# Reading a nanobody interface on an Empedobacter protein

A lone tryptophan sits near the C-terminus of the target, a cytoplasmic protein from Empedobacter (possibly a single domain of it). Around it lies a binding site built from helices and loops, and the binder was a 120-residue nanobody.

Target sequence: MKYTIDFLKQAHRESIFNKSKILNTNGCACFCCEEIFSTAEIKEYFEEIEGKDETAVCPKCGIDSIIDDSFPINDPIFLTEMSKYWFE

Starting nanobody: QVQLVESGGGLVQPGGSLRLSCAASGFTFSKNVMSWVRQAPGEGFEWVSSIFKHGDVFDGDSAKGRFTTSRDDAKNTLYLQMSNLQPEDTGVYYCATSKSWHPTLGGASWGQGTQVTVSS

Numbering runs sequentially along each chain, without an antibody scheme. All structures and effects on binding were computed, and none was measured.

At the start, the nanobody's CDR2 loop lay against the target's helical His12, Arg13, Tyr85 and Trp86, while CDR3 reached the loop residues Ile16, Glu48 and Asp64. Each variant was made from the best design so far, called the reference. Mutations always refer to the nanobody.

## 1. Phe52→Lys + Trp101→Met + Gly106→Tyr

Phe52 in CDR2 rested on target His12. In CDR3, Trp101 touched target His12, Ile16 and Asp64, while Gly106 had no steady partner. Versus the reference, this variant was probably the weaker binder. It had no reliable pose. Losing two aromatic rings may have hurt, but no single mutation could be blamed.

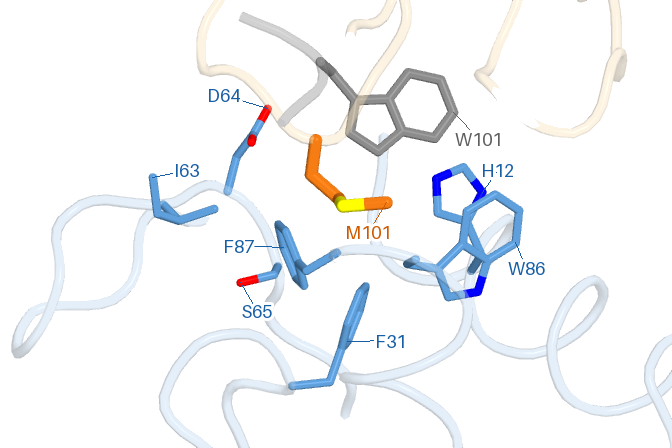
Trp101→Met near target His12, Asp64 and Trp86, with the old side chain gray, the new one orange and target residues blue. These views use one predicted model apiece and draw its polar contacts as dashes; the text follows the consensus of the predictions, so the two can differ.

## 2. Leu105→Asp

Leu105 in CDR3 made no lasting contact with the target. With aspartate in place, predicted binding fell. No dependable pose emerged, so contacts could not explain the loss, although an added negative charge might suit this acidic target poorly.

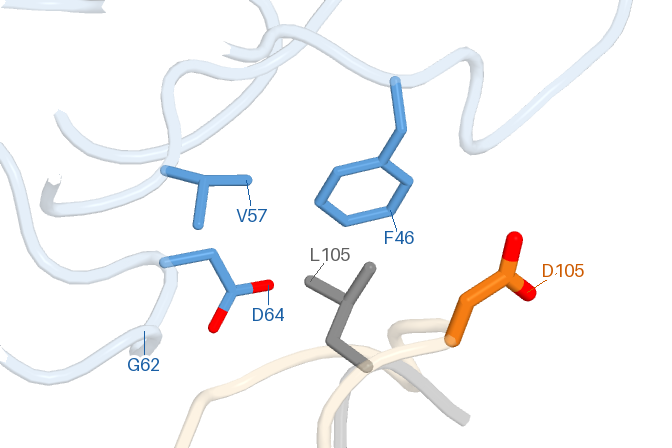
Leu105→Asp near target Phe46, Val57 and Asp64.

## 3. Lys53→Ile + His54→Leu + His102→Arg

In CDR2, Lys53 hydrogen-bonded to the backbone of target Glu88, and His54 to that of Tyr85, against which it also packed. His102 in CDR3 touched target Glu48 and Asp64. The variant's predicted affinity trailed that of the reference, and its placement was uncertain. Hydrocarbon side chains cannot make those hydrogen bonds, which was one possible cause.

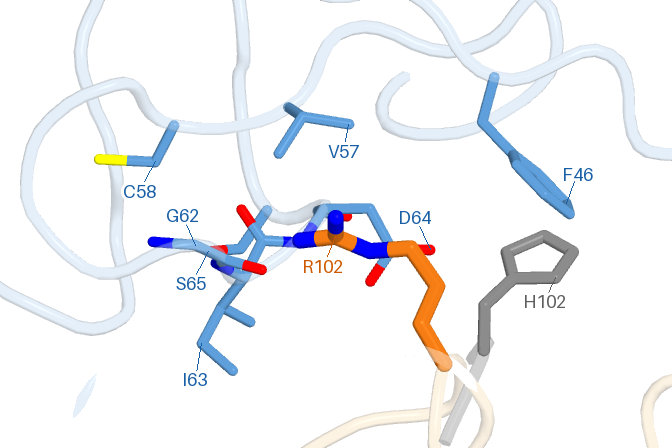
His102→Arg, overlaid on the earlier pose, near target Phe46, Ile63 and Asp64.

## 4. Trp101→Asn

This mutation alone replaced the large ring lying against target His12, Ile16 and Asp64. The variant was probably a weaker binder than the reference and found no convincing pose. Asparagine may have offered too little nonpolar surface to the target's Ile16.

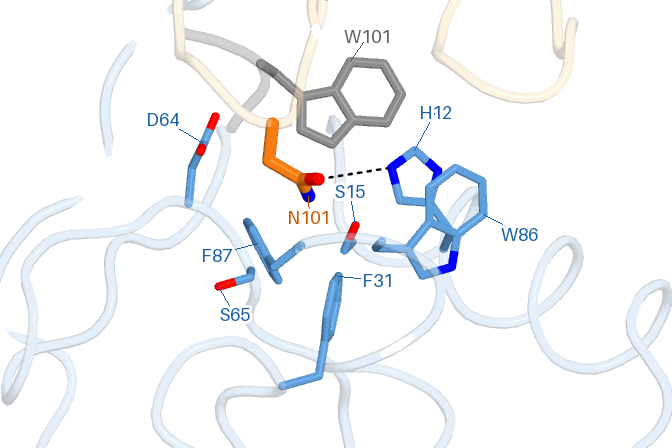
Trp101→Asn near target His12, Ser15 and Asp64.

## 5. Phe52→His + Phe58→Ser + Gly106→Tyr

Both CDR2 phenylalanines leaned on target His12, and Phe58 also met Arg13. Gly106 had no regular contact. With these mutations, modelled binding dropped, and the pose was unresolved. More polar side chains may have covered the target helix less well, though the effects could not be separated.

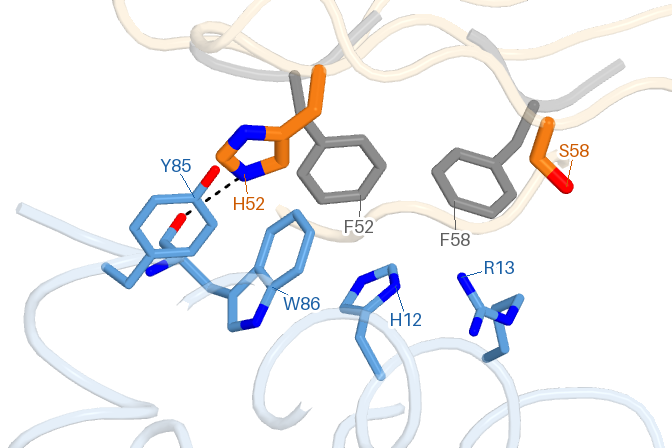
Phe52→His and Phe58→Ser near target His12, Arg13 and Trp86.

## 6. His54→Ala + Lys99→Ile + Trp101→Ser

His54 held target Tyr85, Trp101 lay on target His12, Ile16 and Asp64, and Lys99 in CDR3 had no steady partner. The expected affinity fell short of the reference's. No trustworthy pose remained, perhaps because contact surface had been trimmed from both loops at once.

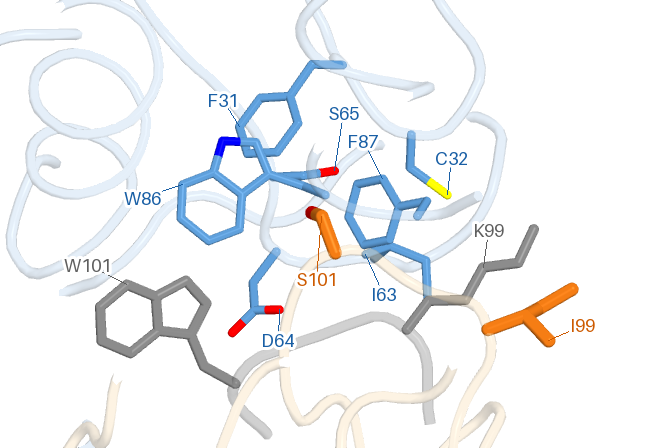
Trp101→Ser and Lys99→Ile, overlaid on the earlier pose, near target Cys32, Ile63 and Asp64.

## 7. Phe52→Leu + Asp56→Asn + Gly106→Lys

Phe52 touched target His12, Asp56 in CDR2 touched target Trp86, and Gly106 made no consistent contact. Against the reference, this variant was probably the poorer binder. It could not be placed reliably, leaving the lost ring and the two charge changes as possible causes. The starting design remained the reference.

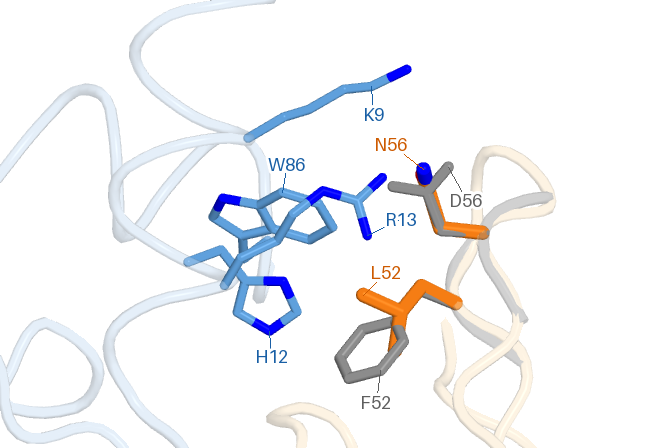
Asp56→Asn and Phe52→Leu, overlaid on the earlier pose, near target Lys9, His12 and Trp86.

## 8. Ser100→Gly

Ser100 in CDR3 only grazed target Asp64. With glycine in place, predicted binding rose sharply, and this variant became the reference.

Gly100 itself merely brushed target Ile63 and Asp64. Elsewhere, the nanobody's framework Trp47 gained contact with target Ile16, and its Phe58 left target His12 for Phe17 and Ile49. Glycine allows backbone angles that other residues disfavor, so it may have let CDR3 settle and the whole nanobody sit differently.

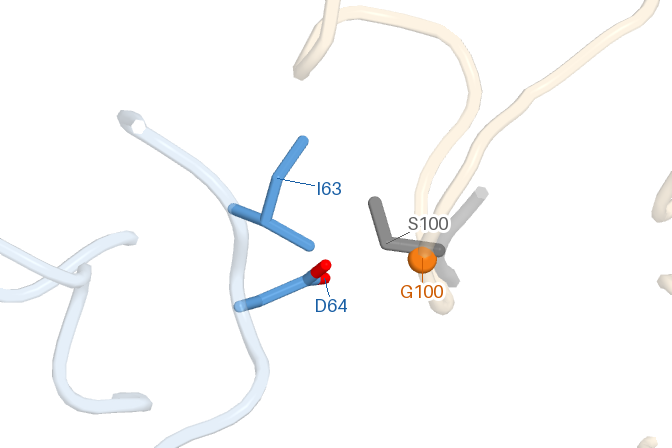
Ser100→Gly beside target Ile63 and Asp64.

## 9. Phe52→Leu

In the new reference, Phe52 packed against both His12 and Trp86 of the target. The predicted affinity with leucine was below that of the reference.

Leu52 kept both partners, but the nanobody's Lys53 lost a hydrogen bond to the backbone of target Lys84, and its Lys99 lost contact with target Ile63. A broad, flat ring probably fitted against the two target rings better than a branched chain did.

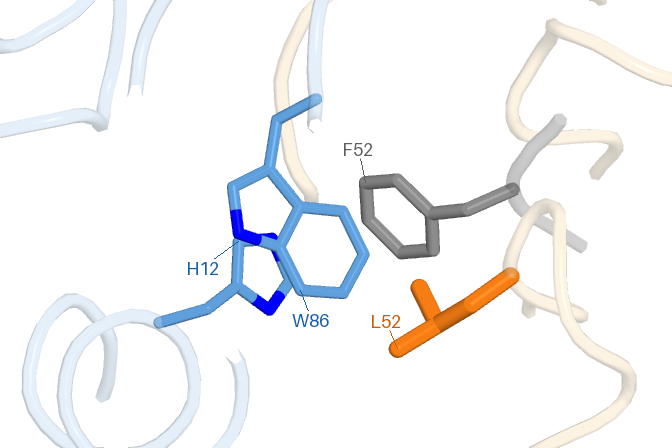
Phe52→Leu beside target His12 and Trp86.

## 10. Trp101→Ile

Trp101 now packed on target His12, Ile16 and Asp64, hydrogen-bonded to Ser15, and bonded to Asp64 through its own backbone. Versus the reference, the isoleucine variant was probably a much stronger binder, and it was carried forward.

Ile101 gave up target His12 and Ser15 but kept the rest. The nanobody's Phe58 returned to target His12, leaving Phe17 and Ile49, while its Asp61 reached target Ile49 and its Leu105 reached target Ile63. A compact, β-branched side chain may have covered the target's Ile16 while leaving room for a closer fit.

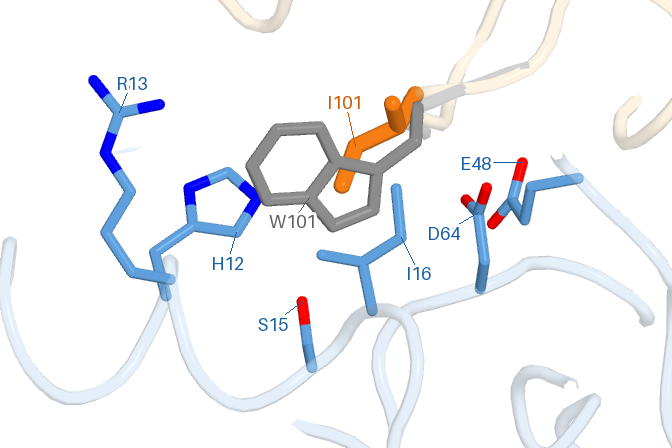
Trp101→Ile near target His12, Ser15, Ile16 and Asp64.

## 11. Ile101→Gln

Ile101 lay against target Ile16 and Asp64, with its backbone bonded to the latter. With glutamine in place, computed binding fell steeply.

Gln101 added hydrogen bonds to target Ser15 and the Asp64 backbone, and the nanobody's His102 gained one to target Glu48. However, position 101 no longer touched target Ile16, and the nanobody's Lys53 lost its bond to the target's Lys84 backbone. Polar groups must shed water to pair up, so the new bonds probably could not repay the lost nonpolar packing.

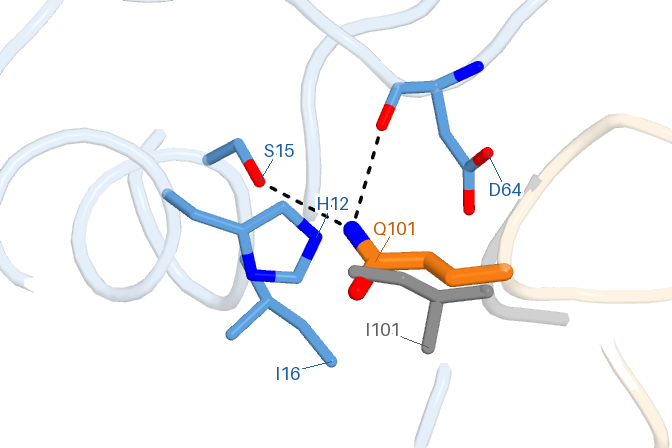
Ile101→Gln near target Ser15, Ile16 and Asp64.

## 12. Asp56→Val

Asp56 formed a salt bridge with target Lys9 and packed against Lys9 and Trp86. The predicted affinity with valine lagged far behind the reference's, and no credible pose was found. Valine has a similar size but no charge, so the missing salt bridge was a likely cause.

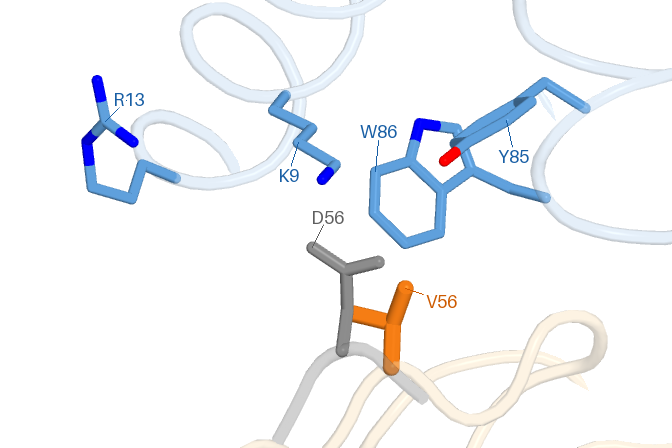
Asp56→Val near target Lys9, Arg13 and Trp86.

## 13. Leu105→Asp

By this stage Leu105 nestled against target Phe46, Ile63 and Asp64. Compared with the reference, the aspartate variant was probably a far weaker binder, and it lacked a settled pose. A carboxylate would be poorly accommodated among nonpolar side chains and next to another acid.

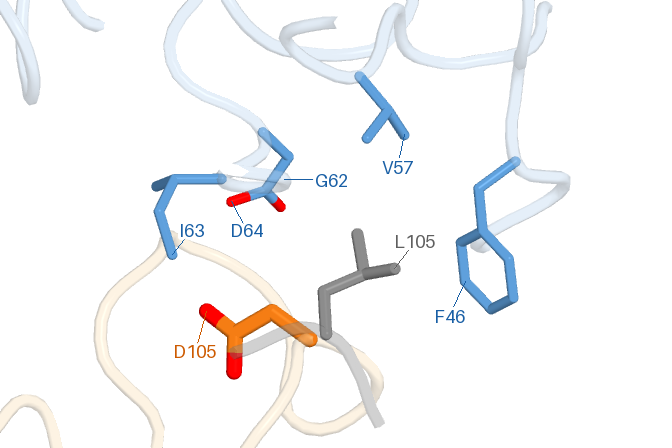
Leu105→Asp near target Phe46, Ile63 and Asp64.

## 14. Phe52→Tyr + Ile101→Thr + His102→Phe

Phe52 touched target His12 and Trp86, Ile101 touched target Ile16 and Asp64, and His102 touched target Phe46 and Glu48. The backbones at 101 and 102 both bonded to target Asp64. With the three mutations in place, predicted binding rose, and the variant became the reference.

Tyr52 kept its packing and added a hydrogen bond to target His12. Thr101, β-branched like isoleucine, still met target Ile16. Phe102 spread across target Ile16, Phe17, Phe46, Glu48 and Thr55, and both backbone bonds to Asp64 survived. The nanobody's Trp47 exchanged target Ile49 for Phe17 and Glu48, while its Leu105 left target Ile63. Filling a largely nonpolar patch with phenylalanine plausibly helped, but no mutation was tested alone.

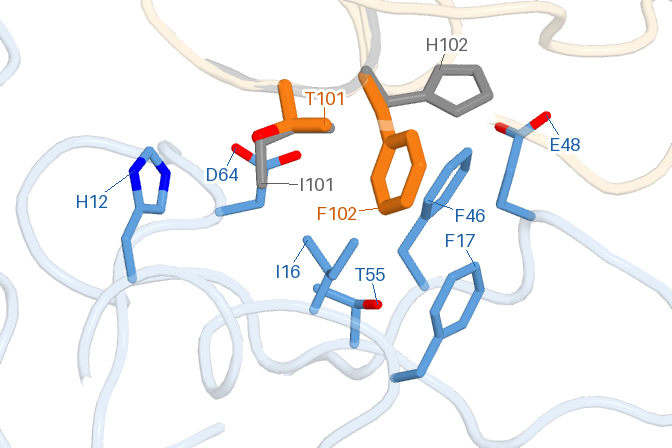
His102→Phe and Ile101→Thr near target Ile16, Phe17, Phe46 and Asp64.

## 15. Lys53→His + Phe102→His + Thr104→Ser

Lys53 lay on target Trp86 and bonded to the Glu88 backbone. Phe102 filled the patch around target Phe17 and Phe46, and Thr104 in CDR3 hydrogen-bonded to target Glu48. The variant's expected affinity was far below the reference's, with no secure pose. Shorter reach at 53 or a more polar ring at 102 could have contributed, but neither was isolated.

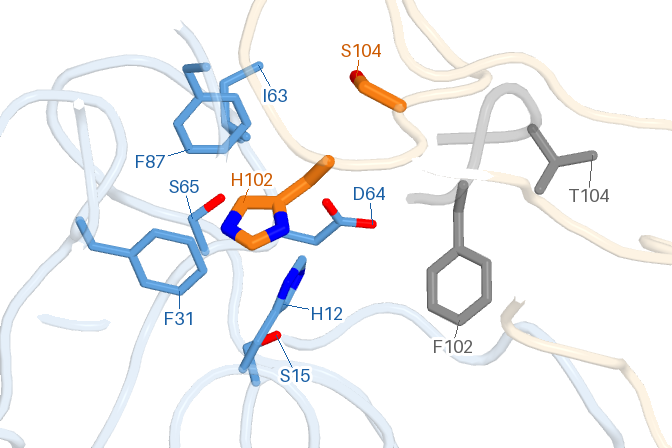
Phe102→His and Thr104→Ser, overlaid on the earlier pose, with target His12, Ile63 and Asp64.

## 16. Lys99→Gly + Thr101→Ile + Leu105→Phe

Lys99 packed against target Cys32, Ile63 and Phe87, Thr101 against target Ile16, and Leu105 against target Phe46, Val57 and Asp64. Versus the reference, this variant was probably much the weaker binder, and its position was undetermined. Isoleucine had suited 101 earlier, so lost packing at 99 or crowding at 105 seemed likelier, though unproven, causes.

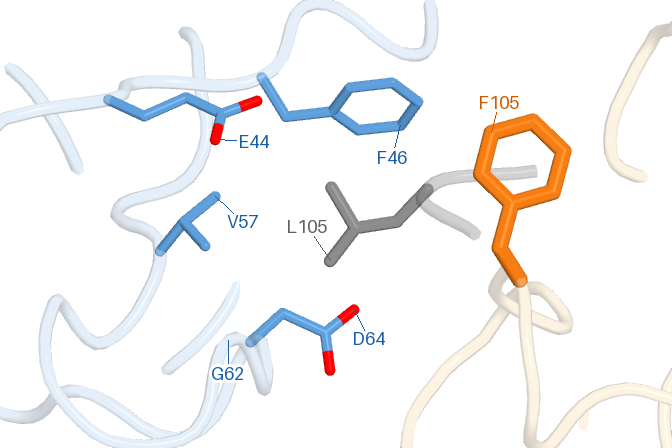
Leu105→Phe, overlaid on the earlier pose, near target Phe46, Val57 and Asp64.

## 17. Asp56→Asn

Asp56 still paired with target Lys9 and rested on Trp86. With asparagine in place, modelled binding fell sharply, and no reliable pose remained. Asparagine keeps nearly the same shape without the charge, so this result, like the valine one, pointed to the salt bridge.

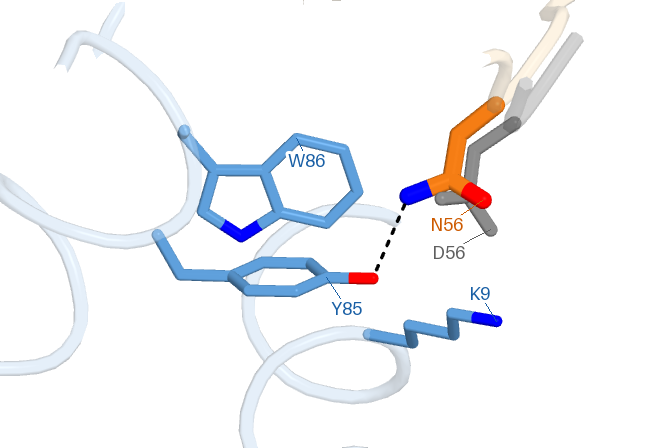
Asp56→Asn near target Lys9, Tyr85 and Trp86.

## What the predictions favor

The best design was variant 14, carrying Phe52→Tyr + Ser100→Gly + Trp101→Thr + His102→Phe. It had a confidently modelled interface and was predicted to bind far better than the start.

Final nanobody: QVQLVESGGGLVQPGGSLRLSCAASGFTFSKNVMSWVRQAPGEGFEWVSSIYKHGDVFDGDSAKGRFTTSRDDAKNTLYLQMSNLQPEDTGVYYCATSKGTFPTLGGASWGQGTQVTVSS

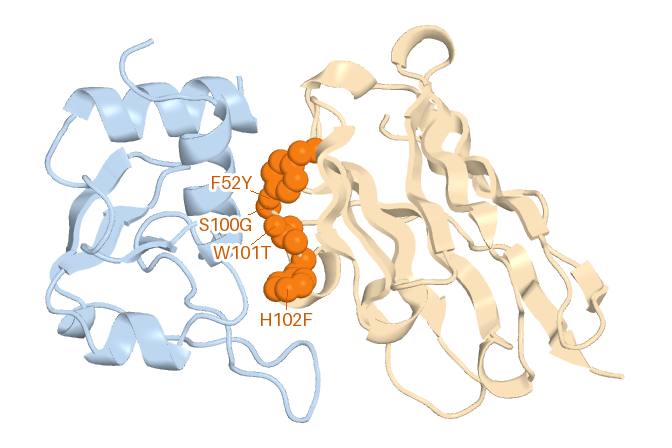
The final complex, with the target pale blue, the nanobody pale orange and the side chains that differ from the start as orange spheres.

Against the target's helices, the predictions favored phenylalanine or tyrosine at nanobody position 52, facing His12 and Trp86, and aspartate at 56, facing Lys9. The nanobody's Lys53 and His54 bonded to the target's C-terminal backbone and its Phe58 covered the first helix, although these three were only mutated in combinations.

Against the target's loops, they favored glycine at nanobody position 100 and a compact β-branched residue at 101 that touches target Ile16. Leucine suited 105, beside target Phe46, and the best design placed Phe102 in the neighboring nonpolar patch. Backbone hydrogen bonds from 101 and 102 held target Asp64, with the nanobody's Lys99, Thr104 and framework Trp47 adding further contacts.

The predictions argued against neutralizing position 56, putting leucine at 52, placing an acid at 105, or trading nonpolar packing at 101 for the hydrogen bonds of an amide.